Design review of an antibody Fv against an Armatimonadota NIL domain-containing protein

The starting design was an antibody Fv that met its target, a NIL domain-containing protein from an Armatimonadota bacterium, through the three VH loops. All structures and binding effects here were computed rather than measured, and may be mistaken.

Target sequence: MRTISELYTLSFSQAMYDTPLVTPLAKRFRLEVVIRRAMLSDAGGTMEVRLTGSPEEIGRAIADLSTTGVNVVGPVADTINETNDGEPRPAYIGRGT

Starting design: VH: QVQLVQSGAEVKKPGSSVKVSCKASGGTFNSFAISWVRQAPGQGLEWMGWIVPLLGYINYAQKFQGRVIITADESSNTAYMELNSLKSEDTAVYYCAKIRGQVSFDDGEGANFALDIWGQGTMVTVSS VL: DIVLTQTPLSLPVSLGDQASISCRSSQSLVHSDGNTQLHWYLQKPGQSPKLLIYKASNRASGVPDRFSGSGSGTDFTLKISRVEAEDLGVYFCSQFLLLSSFTFGAGTKLELK

This is the structural model for those sequences.
């Protein structure tokens, strides 16, 4: 089936720190999840995640995040700063757990 | 102030596994990044990997990919490093360490990953 | 991998001497935010490493002002203006720029003549 890759910005408050945000995405949906950017502070955090999978699975994952109180913006434009390889570095979310 | 306390020394046989714990007190454990670094007797420092517990975000050094498993348990504020298929050259002191600043990274580059708080170290001896 | 080359590997000194330790990187350590991701550690005998300098030139909390770091790009220097007995040990430079490829220099042992 068709596989696409989309970039989303997630924002959340510190109240979300006791709730897993990213591990459930990789476990519950047929998606590859790569965290491109993250900034965590005492007040909350932001991150950009690249979701790769069917459009239907991405849509379900975004809906799920939105119901948990995460602010979701996207898909966002991907900047053209990538090297000759053209790939961001992969993240190994949940694989070693 | 943040403190990291590691599990005690271990003696292991070749081919077995070891799991070292690193319990944090103070601070906001879930937003930490925790690195594992080892030092063979009389040798320098060797980075093994790191985890951000909140994100479940893990990076492993290429040398250890496939043999190391880094995990975290947020409910106990404890990070773990498990090393499998032990060999005599894995004899070392294993350290956990916390980054100085708040987690910040972009496109595979880290911004605040200097290690300011170190555990006391765990000696792992691999001998037949 | 980014290779860090420290010189010298052993630095014999007398107390009160100025000491200078070099670290050279195989590639630029400048992050896209403009900061340099080169850090210095001291490991005293029987102890865990301790952070001295982060981001090339910033002293960590509690580090005396006789320690200073400098350099940019690929060439870095740690200086101790007046060596004290508590400064003896092994100094490591490190780069924590590439998230999957953190590395350390081989170390410089600062020891009495």
């Amino acid at each position: 089936m068709r596989t696409i890759s989309e970039l989303y910005t997630l924002s959340f408050s510190q109240a979300m720190y006791d709730t897993p945000l990213v591990t459930p995405l990789a476990k519950r949906f047929r998606l590859e999840v790569v965290i491109r950017r993250a900034m965590l502070s005492d007040a909350g955090g932001t991150m950009e995640v690249r979701l790769t999978g069917s459009p239907e699975e991405i849509g379900r994952a975004i809906a799920d995040l939105s119901t948990t109180g995460v602010n979701v913006v996207g898909p966002v434009a991907d900047t053209i700063n990538e090297t000759n390889d053209g790939e961001p570095r992969p993240a190994y979310i949940g694989r070693g757990t | 102030q943040v403190q990291l306390v590691q599990s005690g020394a271990e003696v292991k046989k070749p081919g077995s596994s070891v799991k070292v714990s690193c319990k944090a007190s103070g601070g906001t454990f879930n937003s930490f990044a925790i690195s594992w670094v080892r030092q063979a007797p009389g040798q320098g420092l060797e980075w093994m990997g790191w985890i951000v517990p909140l994100l479940g975000y893990i990076n492993y050094a290429q040398k250890f990919q496939g043999r190391v498993i880094i995990t975290a348990d947020e409910s106990s504020n404890t990070a773990y490093m498990e090393l499998n298929s032990l060999k005599s050259e894995d004899t070392a002191v294993y350290y956990c360490a916390k980054i100085r600043g708040q987690v910040s990274f972009d496109d595979g580059e880290g911004a605040n990953f200097a290690l300011d708080i170190w555990g006391q170290g765990t000696m792992v001896t691999v001998s037949s | 991998d980014i290779v860090l080359t420290q010189t010298p590997l052993s630095l014999p000194v007398s107390l009160g001497d100025q000491a200078s330790i070099s670290c050279r990187s195989s590639q630029s350590l400048v992050h896209s935010d403009g900061n340099t991701q080169l850090h210095w550690y001291l490991q005293k005998p029987g102890q865990s490493p301790k952070l001295l300098i982060y981001k090339a030139s910033n002293r960590a909390s509690g580090v005396p002002d006789r320690f200073s770091g400098s350099g940019s790009g690929t060439d870095f220097t740690l200086k101790i203006s007046r060596v004290e007995a508590e400064d003896l040990g092994v100094y490591f430079c490190s780069q924590f720029l590439l998230l999957s490829s953190f590395t350390f220099g081989a170390g410089t042992k600062l020891e009495l003549k």

Numbering runs sequentially along each chain. CDR-H3 lay along a target strand, with VH V103, F105 and D107 forming backbone hydrogen bonds to target L40, A38 and R36. VH D106 and D107 made salt bridges to target R37 and R36. CDR-H2 covered a hydrophobic surface including target Y17, I35, L40 and M47, while CDR-H1 touched target Y17 and L40. Each variant was compared with the parent, the best design up to that point.

The first variant combined VH L55Q with VL S100G. The leucine had rested against target I35, L40 and M47, while the serine had no consistent contact. Predicted affinity fell sharply, and no reliable pose emerged. A polar amide probably suited that greasy patch poorly, though the swaps were not separated.

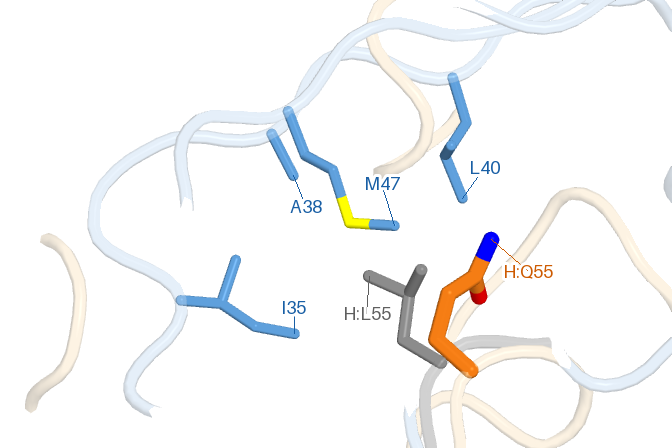
VH L55Q overlaid near target I35, L40 and M47, with the old side chain gray, the new one orange and target residues blue. The close-ups each come from a single predicted structure, whose polar contacts are dashed; the text goes by what most predictions agree on, which may be fewer bonds.

VH F105R replaced a CDR-H3 ring that lay along target I35 through A38. It was predicted to diminish binding greatly and left the pose uncertain. The swap likely cost hydrophobic packing while bringing positive charge near two target arginines.

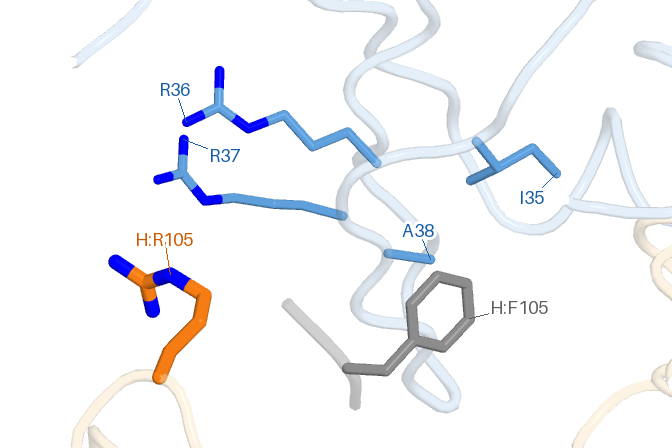
VH F105R overlaid beside target I35, R36, R37 and A38.

VH Q102E altered a CDR-H3 residue touching target L40 and S41. Predicted affinity hardly moved. The glutamate kept both contacts and hydrogen-bonded to the backbone of target D42, a gain perhaps offset by the nearby like charge.

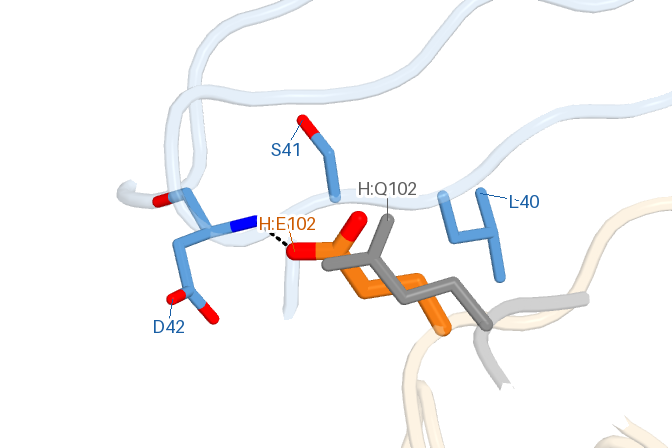
VH Q102E with target L40, S41 and D42.

In VH L54F/D107P, the leucine had contacted target Y17 and L40, and the aspartate had held target R36 by backbone and side chain. The pair came out behind in the prediction. In a shifted pose, the phenylalanine reached target F12, M16, Y17 and L21, but the proline merely leaned on R36. Lacking both an amide hydrogen and a charge, it probably cost the loop its anchor.

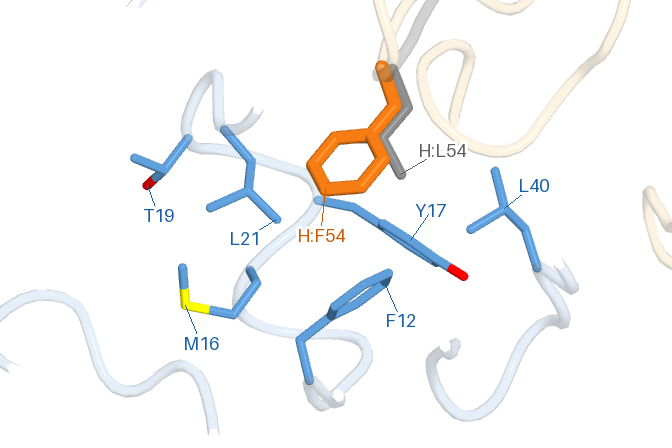
VH L54F among target F12, M16, Y17 and L21.

VH L54F was then tried alone, again replacing the leucine beside target Y17 and L40. Predicted affinity rose, and this variant became the parent. The ring kept both contacts and added target F12, M16 and L21, apparently filling the hydrophobic pocket better, although VH Y57 left target I35. This pointed to the proline as the previous variant's liability.

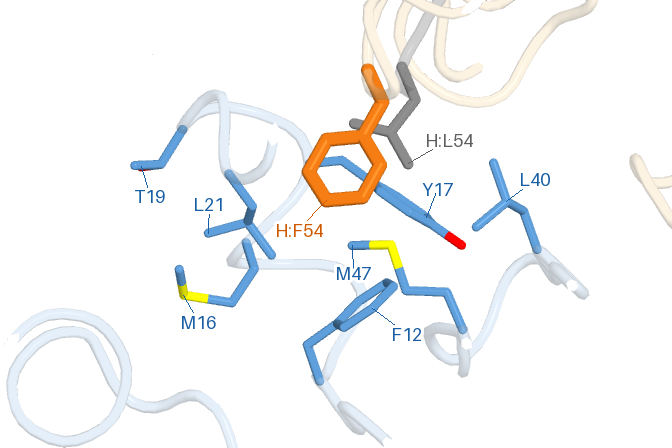
VH L54F with target F12, M16, Y17, L21 and L40.

VH L55Y/V103Y changed the leucine on target I35, L40 and M47 and the valine paired with target L40. The combination was computed to be highly unfavorable, with no dependable pose. Either tyrosine may have been too bulky for the space around L40.

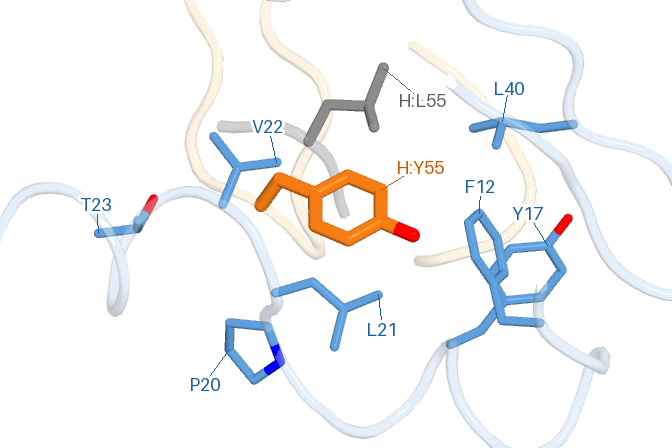
VH L55Y overlaid near target F12, L21, V22 and L40.

VH L55I offered a different branching pattern to the same target I35, L40 and M47 patch. Predicted affinity decreased. The pose moved, the isoleucine traded target L40 for V22, and VH S31 and F54 also lost L40. The site seemed to select for shape as well as hydrophobicity.

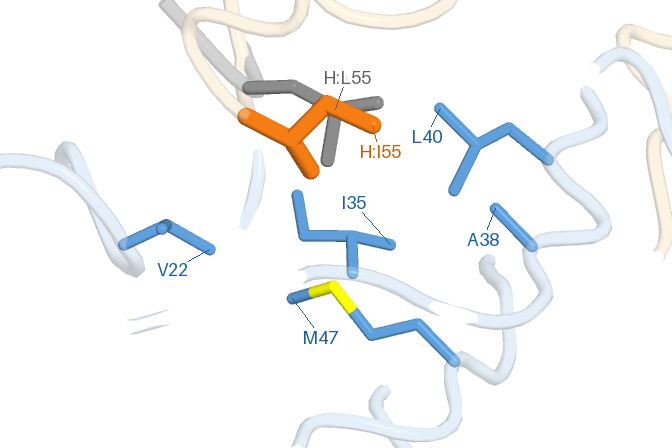
VH L55I with target V22, I35, L40 and M47.

VH Q102P/D107I replaced a glutamine then touching target S41 and an aspartate that contacted target R89 and was salt-bridged to R36. The pair was predicted to boost binding and was carried forward. The proline touched target M39 and S41, while the isoleucine gave up the salt bridge but kept the backbone bond and lay against R36. The pose shifted, and VH S31 gained a hydrogen bond to target D42. A stiffer loop or packing along the arginine's aliphatic stem could have helped, but neither swap was isolated.

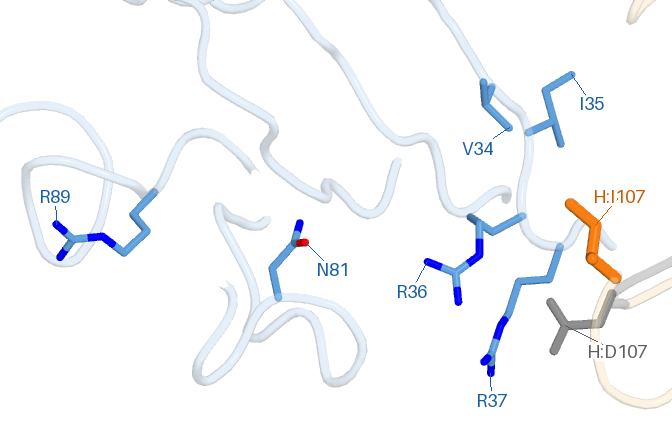
VH D107I with target I35, R36, R37 and R89.

In VH S104Y/F105I, the serine had only grazed target A38 and M39, and the phenylalanine had covered target I35 and A38. This variant came out behind in the prediction. The tyrosine settled on M39, and the isoleucine retained only the backbone bond to A38. Losing the ring's packing plausibly outweighed the new contact.

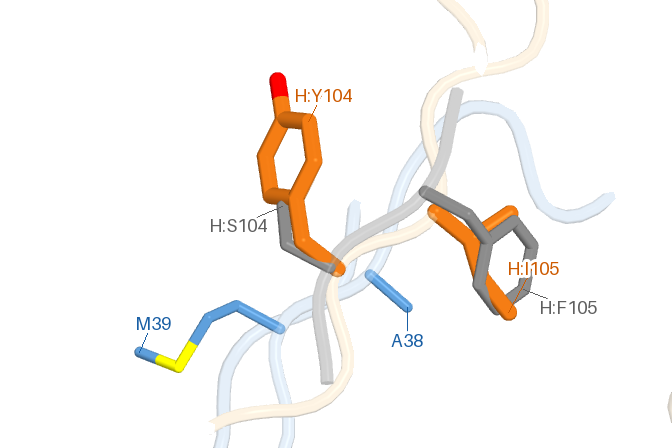
VH S104Y/F105I overlaid with target A38 and M39.

VH F54M put a flexible chain where the ring met target F12, Y17 and L21. Predicted affinity fell steeply. Methionine touched all three plus target L40, so the contacts alone did not explain the loss. A flat, rigid ring may simply have fit the aromatic neighbors better.

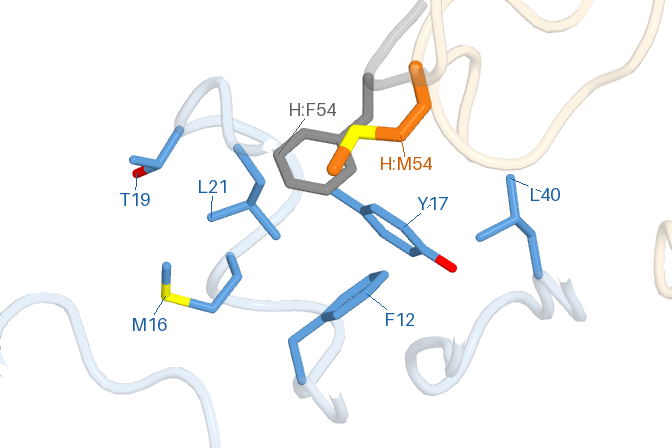
VH F54M among target F12, Y17, L21 and L40.

VH I107M replaced the isoleucine that lay against target R36 and bonded to its backbone. It was computed to be unfavorable. The methionine touched target D85 instead and lost both R36 interactions, suggesting that the strand pairing had frayed.

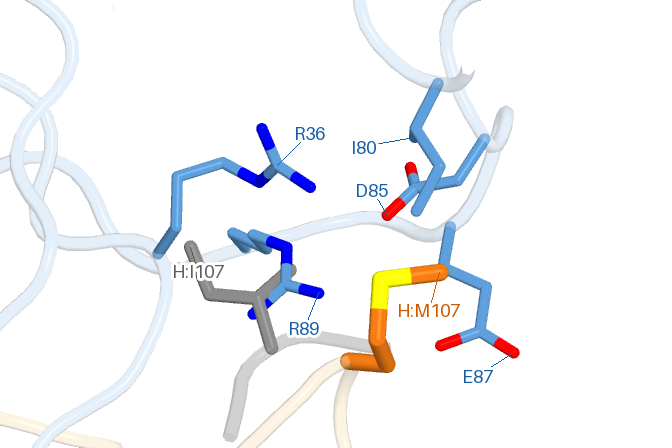
VH I107M overlaid with target R36, D85 and R89.

VH L55Q/I107L changed both the leucine on target I35, L40 and M47 and the isoleucine on target R36. Predicted affinity decreased drastically, and the complex could not be placed with confidence. Glutamine at VH 55 had now accompanied this result twice, making it the likelier cause.

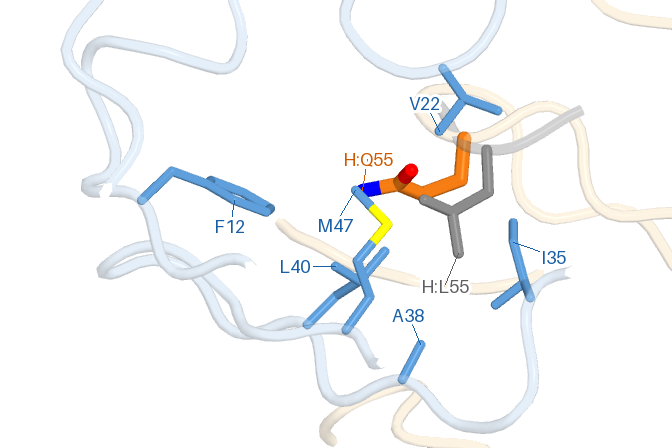
VH L55Q overlaid near target I35, L40 and M47.

VH F105L/I107L put leucines at the positions facing target I35 and A38 and target R36, respectively. The variant came out far behind in the prediction. Both backbone bonds survived, but VH L105 did not reach I35, and VH Y57 lost it too. Uncovering I35 may have mattered, although the swap at VH 107 could have contributed.

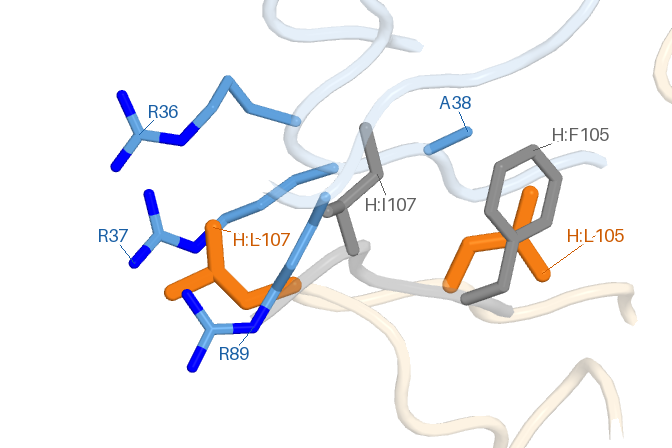
VH F105L/I107L overlaid with target R36, R37 and A38.

VH T28H/I107F altered a CDR-H1 threonine touching target Y17 and the isoleucine paired with target R36. Together they were predicted to diminish binding severely. The histidine hydrogen-bonded to target Q14, while the phenylalanine left R36 for target R37 and I80. VH S31 also lost target S41 and D42. As with methionine, a larger side chain at VH 107 may have disrupted the pairing.

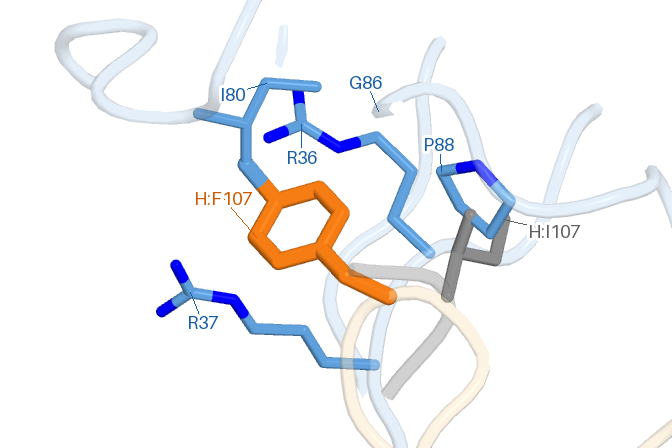
VH I107F overlaid with target R36, R37 and I80.

VH F32K/G108D introduced charges at CDR-H1 and CDR-H3 positions that had made no lasting target contact. Predicted affinity increased, and the variant became the parent. The lysine formed a salt bridge with target D42 and the aspartate with target R36, while VH S31, F54 and V103 regained target L40. Matching charges at both ends of the strand probably helped, though their separate shares were unknown.

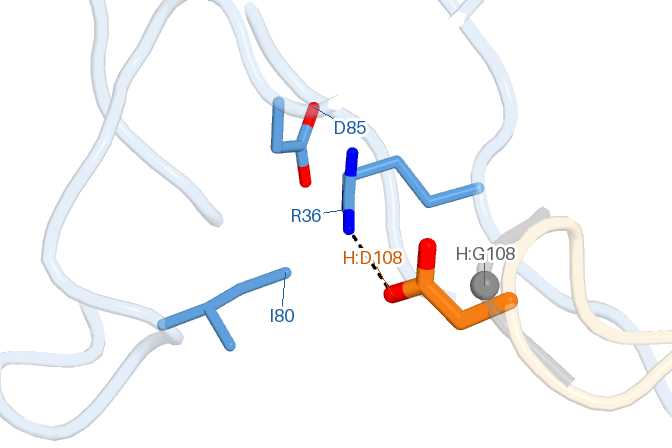
VH G108D overlaid with target R36, I80 and D85.

VH P102N/D108H replaced the proline on target M39 and S41 and the aspartate bridging to target R36. Predicted affinity was essentially unchanged. The asparagine touched target L40 and S41, and the histidine hydrogen-bonded to R36. Unless opposing effects canceled, neither the proline nor that salt bridge was indispensable.

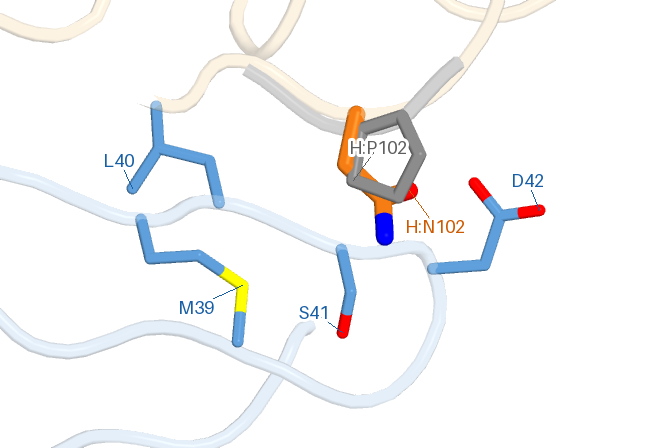
VH P102N with target M39, L40, S41 and D42.

In VH N30H/F105W, the asparagine had bonded to the backbone of target Y17, and the phenylalanine had covered target I35, R37 and A38. Predicted affinity fell. The histidine kept its bond and added packing on Y17, but the tryptophan held only A38. The pose shifted and VH F54 and V103 lost target L40, hinting that the indole was too large.

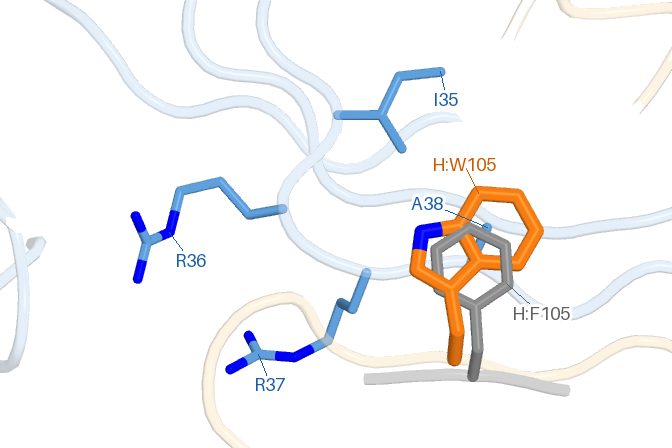
VH F105W with target I35, R36, R37 and A38.

VH I107D restored the original residue where isoleucine now touched target R36 and R89. It was computed to be strongly unfavorable and gave no trustworthy pose. Aspartate had been tolerated here at the start, so context evidently mattered. Flanked by VH D106 and D108, a third acid may have strained the loop while removing nonpolar packing.

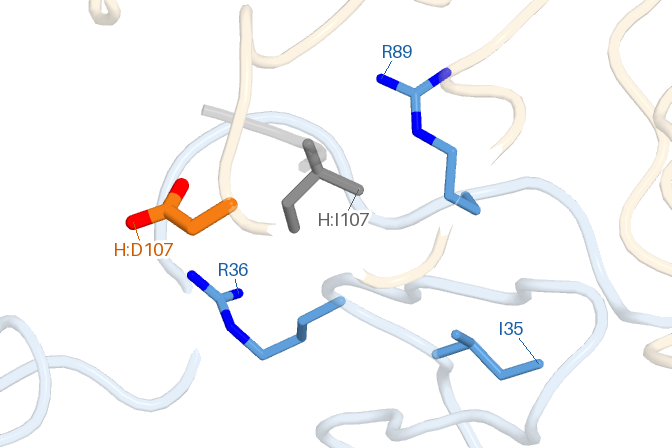
VH I107D overlaid near target I35, R36 and R89.

The best design overall carried VH F32K/L54F/Q102P/D107I/G108D with VL unchanged. It came out far ahead of the start in the prediction, with a confidently modelled interface.

Final design: VH: QVQLVQSGAEVKKPGSSVKVSCKASGGTFNSKAISWVRQAPGQGLEWMGWIVPFLGYINYAQKFQGRVIITADESSNTAYMELNSLKSEDTAVYYCAKIRGPVSFDIDEGANFALDIWGQGTMVTVSS VL: DIVLTQTPLSLPVSLGDQASISCRSSQSLVHSDGNTQLHWYLQKPGQSPKLLIYKASNRASGVPDRFSGSGSGTDFTLKISRVEAEDLGVYFCSQFLLLSSFTFGAGTKLELK

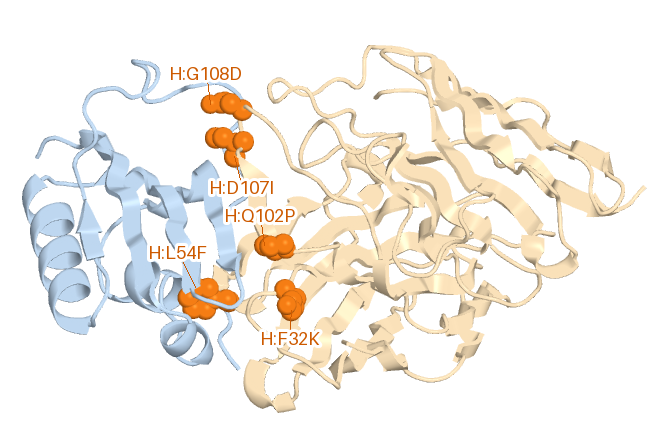
The final complex, with the target pale blue, the binder pale orange and side chains that differ from the start as orange spheres.

For this target, the predictions favored a CDR-H3 paired with the strand, with VH 103, 105 and 107 bonded to the backbones of target L40, A38 and R36. They favored closely fitted hydrophobic side chains: phenylalanine at VH 54 against target F12, M16, Y17 and L21, leucine at VH 55 against target I35, L40 and M47, phenylalanine at VH 105 over target I35 and A38, and isoleucine at VH 107 along target R36. Around that core they favored lysine at VH 32 for target D42, aspartate at VH 106 for target R37, and an acid or hydrogen-bonding partner at VH 108 for target R36. VH 102 appeared permissive. The predictions argued against polar or charged residues at VH 55 and 105, reshaping the favored hydrophobic side chains even conservatively, proline or larger residues at VH 107, and three consecutive acids at VH 106 to 108.